# Reshaping a nanobody against a DUF982 protein

The target is a DUF982 domain-containing protein from Rhizobiaceae, possibly a single domain of it.

Target sequence: MASVITILFSSRWRRSVNVGTDDLLSLQIRGPADAIRHMRENFRCKSGPTYWHAFELCHAAVRGELQTEFARAPFVAACAEDDAVARGG

Starting nanobody, numbered sequentially along the chain: EVQLVESGGGLVQTGDSLRLSCAASGSDGIIDVMAWFRQAPGKQRELVARVDIFEITEYADFAKVRFTISRDTAKQTVYLQMSSLRPEDTAVYYCAVGWRSRNYWGQGTQVTVSS

Predicted complex (target, then binder):
């Protein structure tokens, strides 16, 4: 029995999440697919409950199992935690 | 930590093309945002173009038709292809990058377009 997975790679949040300084050199994360890539490729710490919560909810949003907007706040929390690691270093 | 080396500037005539290059070193990952800015005499520094890790580009209005930004991720190098150059494009062109919540700037390269 085959499962069909609906993938919403182009889904966007109403407001992008800015990573970095709030200027023309910040990275805009426009939705859960972008967020997943950023978490895999550029996070300093890829562990812990905040990271995995955000990662799993962004994946659920891409699969259409969660409304896209509900993954935004978990991702923002993960970014804030990852930024705190950089500042503490 | 990130160091930027710009090249490709110079003196050209109206209608000529130039390609600016900027190589980044010292990052241990793919740079988030790479960009070109310019500053003409007596004016404020302004964005020319930027490209992010997702390959999304943004251009200033003056650059949309005549300039193309691109990046080579393997070399961590950003390019600005400038075509149909005009005297008003005369400026110091700066490479800039955003990486891990910090901004880095190159020393600038002079582009002078004579009529």
């Amino acid at each position: 029995m085959a499962s069909v997975i609906t993938i919403l790679f182009s889904s966007r949040w109403r407001r992008s999440v800015n990573v970095g300084t709030d200027d023309l050199l910040s990275l805009q994360i426009r939705g859960p697919a972008d967020a997943i890539r950023h978490m895999r490729e550029n996070f300093r710490c890829k562990s812990g409950p905040t990271y995995w919560h955000a990662f799993e909810l962004c994946h659920a949003a891409v699969r259409g199992e969660l409304q896209t907007e509900f993954a935004r706040a978990p991702f923002v929390a993960a970014c804030a935690e990852d930024d705190a690691v950089a500042r503490g270093g | 930590e990130v160091q930027l080396v710009e090249s490709g500037g110079g003196l050209v005539q109206t209608g000529d093309s130039l390609r600016l290059s900027c190589a980044a070193s010292g990052s241990d990952g793919i740079i988030d945002v790479m960009a070109w800015f310019r500053q003409a005499p007596g004016k404020q520094r302004e964005l020319v173009a930027r490209v992010d890790i997702f390959e999304i580009t943004e251009y200033a209005d003056f650059a949309k038709v005549r300039f193309t930004i691109s990046r080579d991720t393997a070399k961590q190098t950003v390019y600005l292809q400038m075509s149909s150059l005009r005297p008003e494009d005369t400026a110091v062109y700066y490479c800039a990058v955003g990486w891990r919540s910090r901004n880095y700037w190159g020393q600038g390269t002079q582009v002078t377009v004579s009529s």

The target site spanned strand and loop from Val19 to Arg30, a helix bearing Arg37, the loop from Asn42 to Arg44, and a helical patch around Asp82. All structures and binding effects here were predicted from computer models, not measured. The starting nanobody served as the first lead.

## 1. Arg50Met/Phe54Tyr

In the binder's CDR2, Arg50 hydrogen-bonded to the target backbone at Leu24 and Ser26, while Phe54 lay against target Leu27, Ile29, Asp34 and Arg37. Judged against the current lead, the variant's predicted hold was far looser. No reliable pose emerged. Methionine cannot donate arginine's side-chain hydrogen bonds, but either swap could have been responsible.

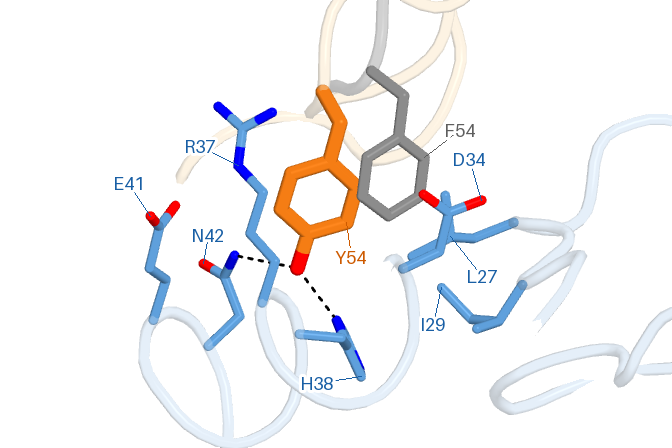
Phe54Tyr near target Leu27, Ile29, Asp34 and Arg37, with the old side chain gray, the new one orange and target residues blue. Here and below, any dashes link polar atoms that lie close in one sampled model; the description keeps to bonds found in a majority of the models.

## 2. Asp52Gly/Arg100Lys

Binder Asp52 rested on target Leu27, and Arg100 in CDR3 lay against the like-charged target Arg44, bonding to it through its backbone. Once both swaps were in, predicted affinity was much lower. Lys100 formed a salt bridge with target Asp82, but Gly52 made no lasting contact, and binder Asn103 lost its bonds to target Thr21 and Asp23. Those losses may have outweighed the new bridge.

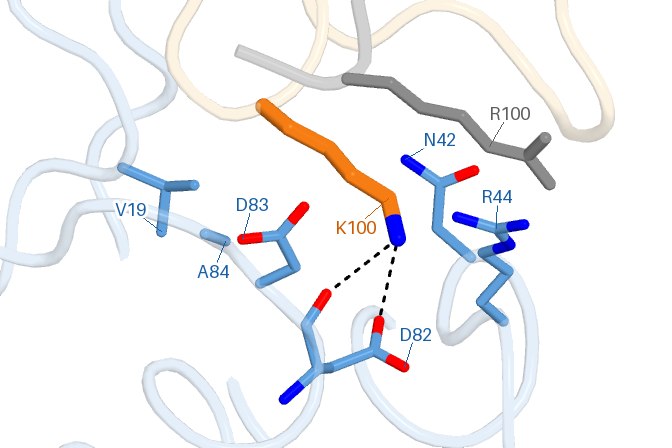
Arg100Lys near target Arg44, Asp82 and Asp83.

## 3. Arg100Tyr/Asn103His

Binder Arg100 touched target Arg44, while Asn103 bonded to target Thr21 and Asp23 and leaned on Leu25. With this pair engineered in, the target was expected to find a looser partner. Tyr100 bonded to target Asp82 and the Asn42 backbone, but His103 merely rested on target Asp22 and Leu25. Losing the asparagine's hydrogen bonds may have contributed.

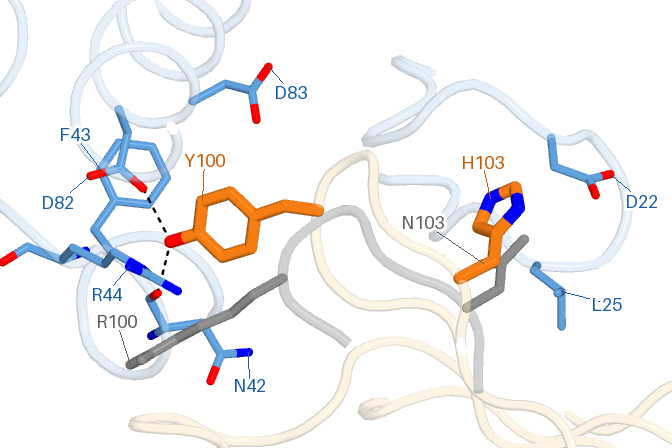
Arg100Tyr/Asn103His near target Asp22, Leu25, Asn42 and Asp82.

## 4. Phe54Leu

Binder Phe54 spanned target Leu27, Ile29, Asp34 and Arg37. Under this swap, the modelled interaction was disfavoured. Leu54 kept Asp34 and Arg37 but missed the two hydrophobic residues, suggesting that the broad ring was needed to reach them.

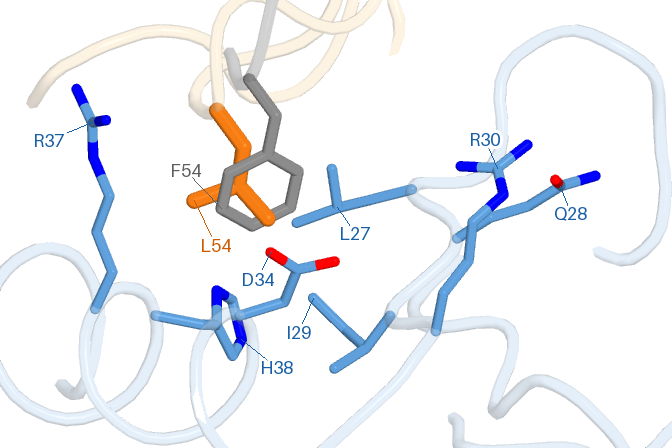
Phe54Leu near target Leu27, Ile29, Asp34 and Arg37.

## 5. Asp52Tyr/Val97Ile

Binder Asp52 sat against target Leu27, and Val97 only grazed target Leu25. The predicted binding outlook was strongly negative. The complex had no dependable pose. Both swaps added bulk, so crowding was possible, but there were no contacts to confirm it.

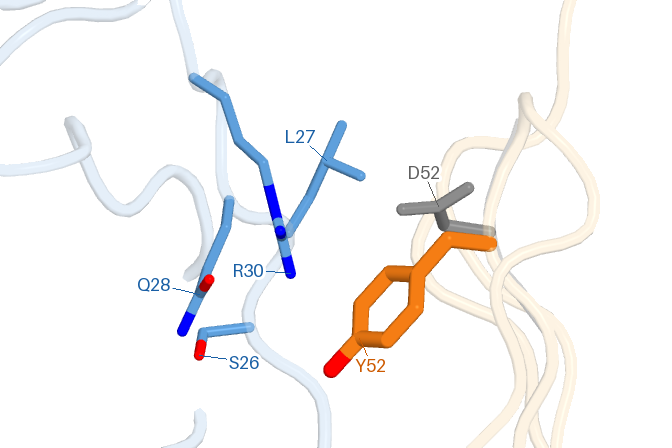
Asp52Tyr near target Ser26, Leu27 and Gln28.

## 6. Gly29Ser/Asp32Glu

In the binder's CDR1, Gly29 had no stable contact, while Asp32 touched target Leu27 and bonded to Asn42. The pair yielded a binder predicted to grip more firmly, and it became the current lead. Ser29 added a hydrogen bond to target Asn42, and the longer Glu32 kept its own while also packing against that residue. Together they probably secured Asn42's amide, which can both donate and accept hydrogen bonds.

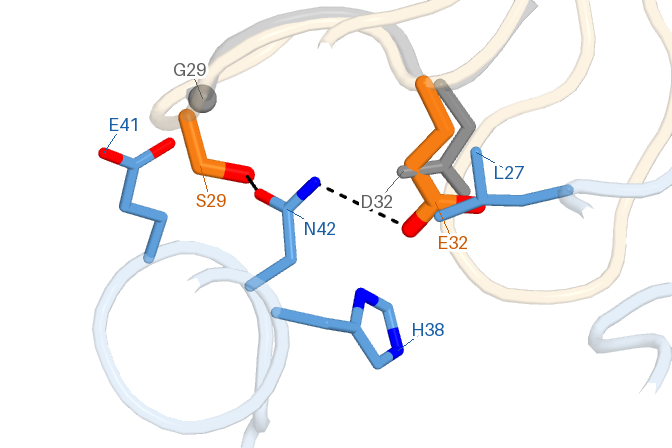
Gly29Ser/Asp32Glu near target Leu27 and Asn42.

## 7. Gly98Met

Binder Gly98, in CDR3, only brushed target Leu25. Judged against the current lead, the variant's computed hold was firmer, and the swap was kept. Met98 stretched across target Val19, Leu25, Ser26 and Leu27. Its flexible, nonpolar side chain probably buried hydrophobic surface that glycine had left uncovered.

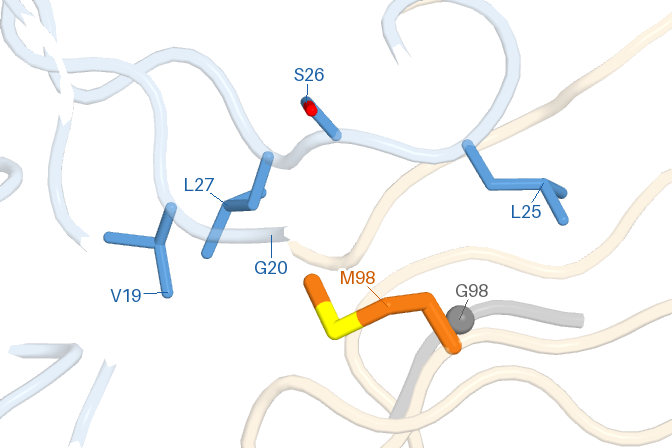
Gly98Met near target Val19, Leu25, Ser26 and Leu27.

## 8. Ser101Arg/Asn103Asp

Binder Ser101 bonded to the backbone of target Val85, while Asn103 bonded to target Thr21 and touched Leu25. Once these swaps were made, expected affinity was lower. Arg101 formed salt bridges with target Asp82 and Asp83, though it neared Arg44. Asp103 lost the Thr21 bond and sat beside target Asp22, where repulsion may have outweighed any gain.

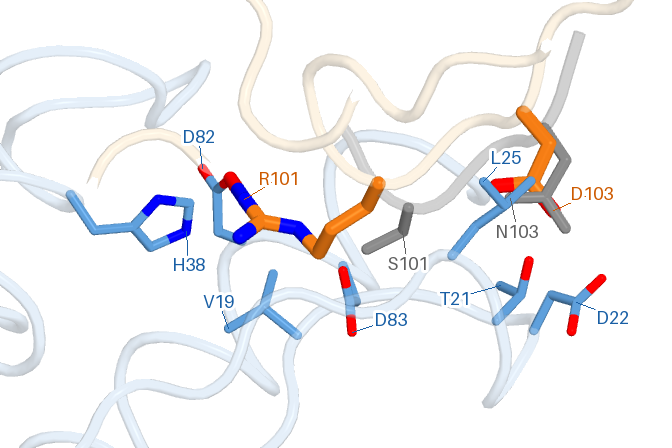
Ser101Arg/Asn103Asp near target Thr21, Asp22, Asp82 and Asp83.

## 9. Val33Phe/Ile56Thr

Binder Val33 nestled against target Leu25 and Leu27, and Ile56 against target Arg30. With both swaps built in, the target was predicted to find a far looser partner. Phe33 also reached target Ser26, while Thr56 scarcely met Arg30. Binder Arg50, Ile53 and Met98 all lost contacts, perhaps because the larger ring displaced its neighbours.

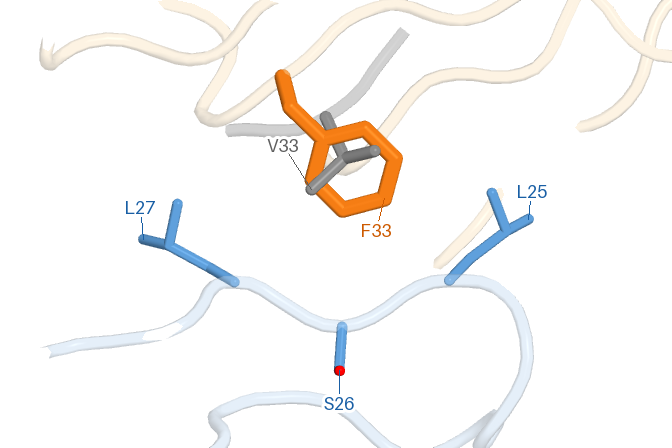
Val33Phe near target Leu25, Ser26 and Leu27.

## 10. Ile56Gly/Arg100Trp

Binder Ile56 touched target Arg30, and Arg100 now bonded to both target Asn42 and Arg44. Under this variant, the computed interaction was disfavoured. Gly56 fell out of contact, and Trp100 still lay on Arg44 but no longer bonded to it. Either loss might explain the decline.

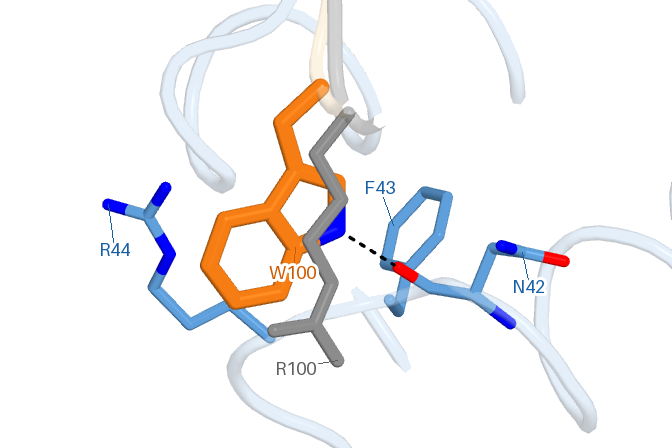
Arg100Trp near target Asn42, Phe43 and Arg44.

## 11. Ile53Thr/Ser101Arg

Binder Ile53 touched target Leu27 and bonded through its backbone to Arg37, while Ser101 held target Val85. The predicted binding outlook was positive, and both swaps joined the current lead. Thr53 added a hydroxyl bond to target Arg37. Arg101 lay along target Val19, Phe43 and Cys79, bonded to His38 and the Asn42 backbone, and formed salt bridges with Asp82 and Asp83. Arginine's long stem and charged tip seemed suited to this mixed surface, although Thr53 may have shared the credit.

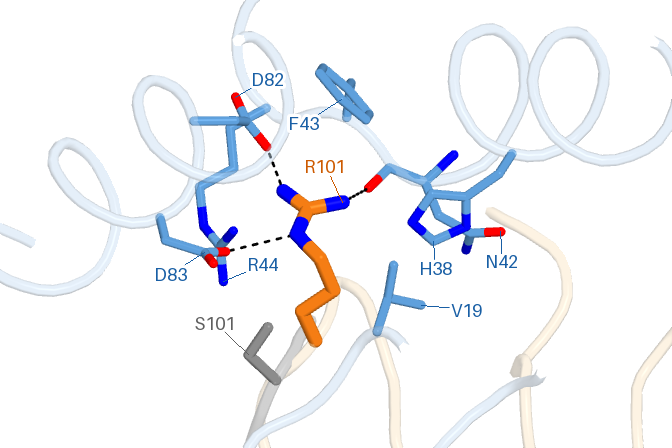
Ser101Arg near target Val19, His38, Asp82 and Asp83.

## 12. Met98Leu/Arg101Ser

Binder Met98 covered target Val19 and Leu25 to Leu27, and Arg101 engaged target Asp82, Asp83 and their surroundings. The swaps yielded a binder expected to grip less firmly. Leu98 missed Val19, and Ser101 made only glancing contacts. Both shorter side chains probably left useful surface unoccupied.

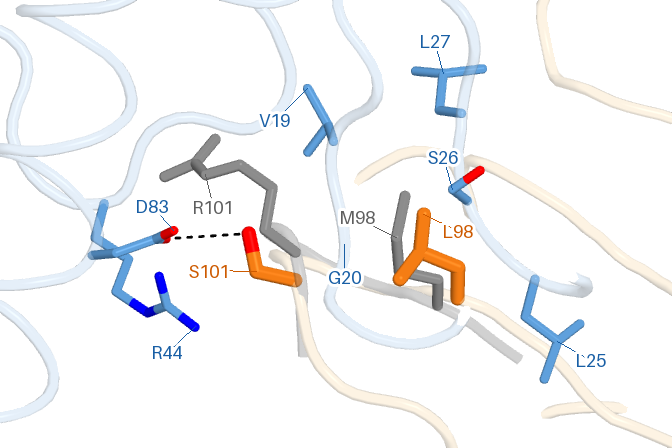
Met98Leu/Arg101Ser near target Val19, Leu25, Leu27 and Asp83.

## 13. Phe54Glu

Binder Phe54 still covered target Leu27, Ile29, Asp34 and Arg37. Judged against the current lead, this variant's modelled hold was far looser. Glu54 formed a salt bridge with Arg37 but abandoned the other three. As with leucine, lost hydrophobic packing was the likely cost, perhaps compounded by placing an acid near target Asp34.

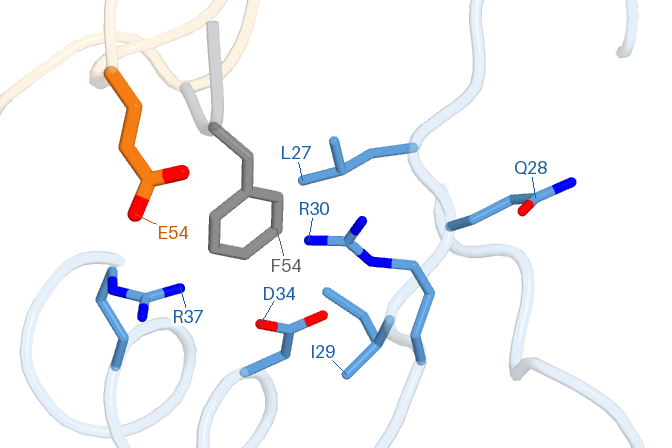
Phe54Glu near target Leu27, Ile29, Asp34 and Arg37.

## 14. Glu32Asp/Met98Leu

Binder Glu32 touched target Leu27, His38 and Asn42, while Met98 spanned target Val19 and Leu25 to Leu27. Once both were swapped, predicted affinity was much lower. Asp32 kept the Asn42 hydrogen bond but packed only on Leu27, and Leu98 this time missed Leu25. Binder Arg101 also lost some contacts with target His38 and Asn42. Reach again appeared to matter, even with charge and hydrophobicity preserved.

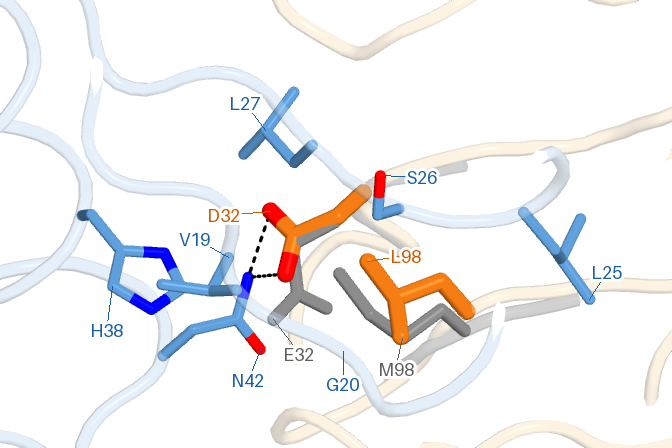
Glu32Asp/Met98Leu near target Leu25, Leu27, His38 and Asn42.

## 15. Arg102Trp/Asn103Val

Binder Arg102 skimmed target Arg44, while Asn103 bonded to target Thr21 and touched Leu25. With this pair introduced, the target was expected to find a looser partner. Trp102 only grazed target Ala86, and Val103 rested on target Asp22 and Leu25 without the Thr21 bond. That loss may have mattered, as may binder Arg101's shift away from target His38, Asn42 and Phe43.

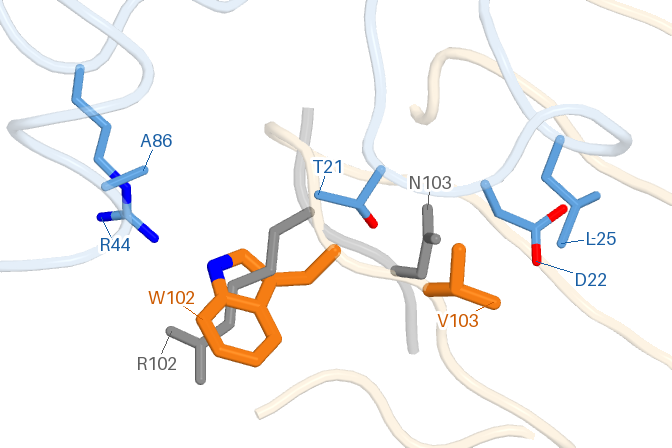
Arg102Trp/Asn103Val near target Thr21, Asp22, Leu25 and Ala86.

## 16. Ile30Thr/Glu32Trp

Binder Ile30 lay on target Glu41 and bonded through its backbone to Asn42, which Glu32 also bonded. Under this variant, the predicted interaction was strongly disfavoured. Thr30 barely reached the target. Trp32 packed broadly, now touching target Val19, but its Asn42 bond was gone, as was binder Ser29's. Extra bulk apparently could not replace this polar network.

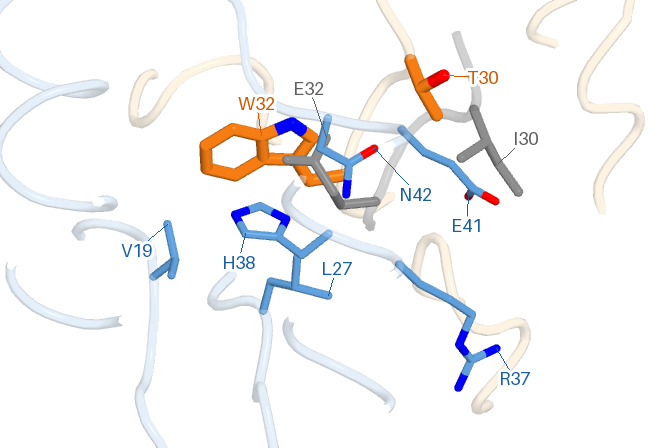
Ile30Thr/Glu32Trp near target Val19, Glu41 and Asn42.

## 17. Ile30Arg/Arg101Glu

Binder Ile30 contacted target Glu41 and Asn42, and Arg101 paired with target Asp82 and Asp83. The computed binding outlook was negative. The binder's new Arg30 formed a salt bridge with target Glu41 but approached target Arg37. Glu101 lost arginine's salt bridges and faced target Asp83, so mismatched charges were a likely cause.

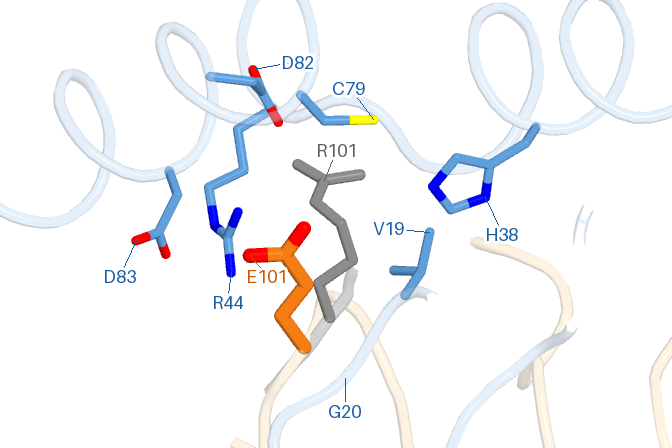
Arg101Glu near target Val19, Asp82 and Asp83.

## 18. Thr53Ile/Arg102Val

Binder Thr53 touched target Leu27 and bonded to Arg37, while Arg102 skimmed target Arg44. The pair yielded a binder predicted to grip less firmly. Ile53 kept Leu27 but lost the bonds to Arg37, and Val102 remained peripheral. This suggested a role for the threonine hydroxyl, without isolating it.

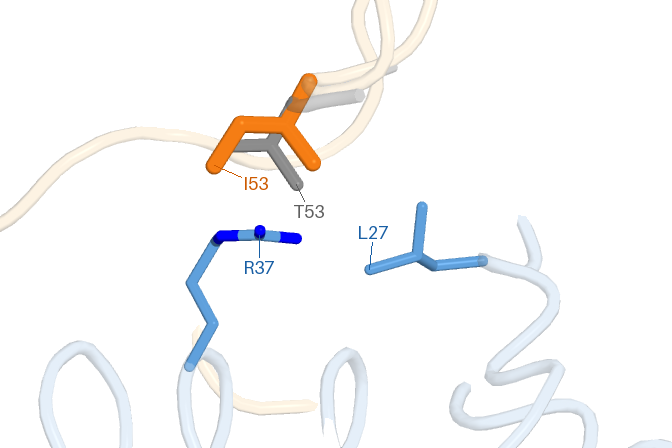
Thr53Ile near target Leu27 and Arg37.

## What this target wants

The best design came from step 11 and carried Gly29Ser/Asp32Glu/Ile53Thr/Gly98Met/Ser101Arg. Its interface was modelled with confidence, and its predicted binding was far better than the starting nanobody's.

Final sequence: EVQLVESGGGLVQTGDSLRLSCAASGSDSIIEVMAWFRQAPGKQRELVARVDTFEITEYADFAKVRFTISRDTAKQTVYLQMSSLRPEDTAVYYCAVMWRRRNYWGQGTQVTVSS

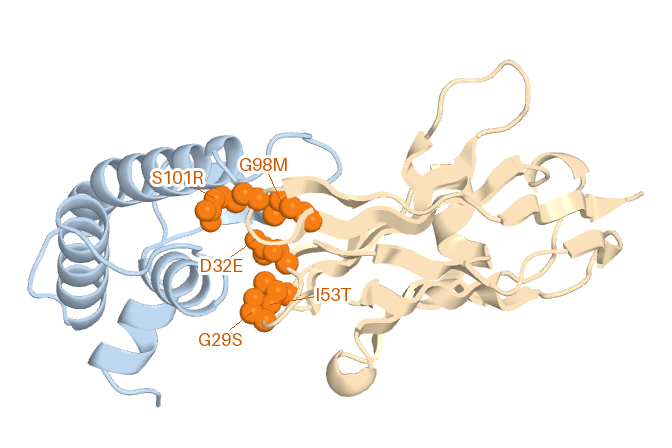
The final complex, with the target pale blue, the binder pale orange and side chains differing from the start as orange spheres.

The predictions favoured covering the target's hydrophobic surface with a long, flexible methionine at binder position 98 and a phenylalanine ring at 54. Only these positions were tested by single swaps. Binder Val33, Phe37, Ala96 and Trp105 completed the packing around target Leu25.

Paired swaps suggested the polar preferences: binder Ser29 and Glu32 bonding to target Asn42, Thr53 to target Arg37, and Asn103 to target Thr21. They also favoured keeping binder Arg50 against the target backbone, and placing Arg101 within reach of target Asp82 and Asp83.

The predictions generally disfavoured shortening binder residues 32, 98 or 101, adding bulky rings at 32, 33 or 52, and placing acids at 54, 101 or 103. A new salt bridge was no guarantee of better predicted binding when existing packing or hydrogen bonds were lost along the way.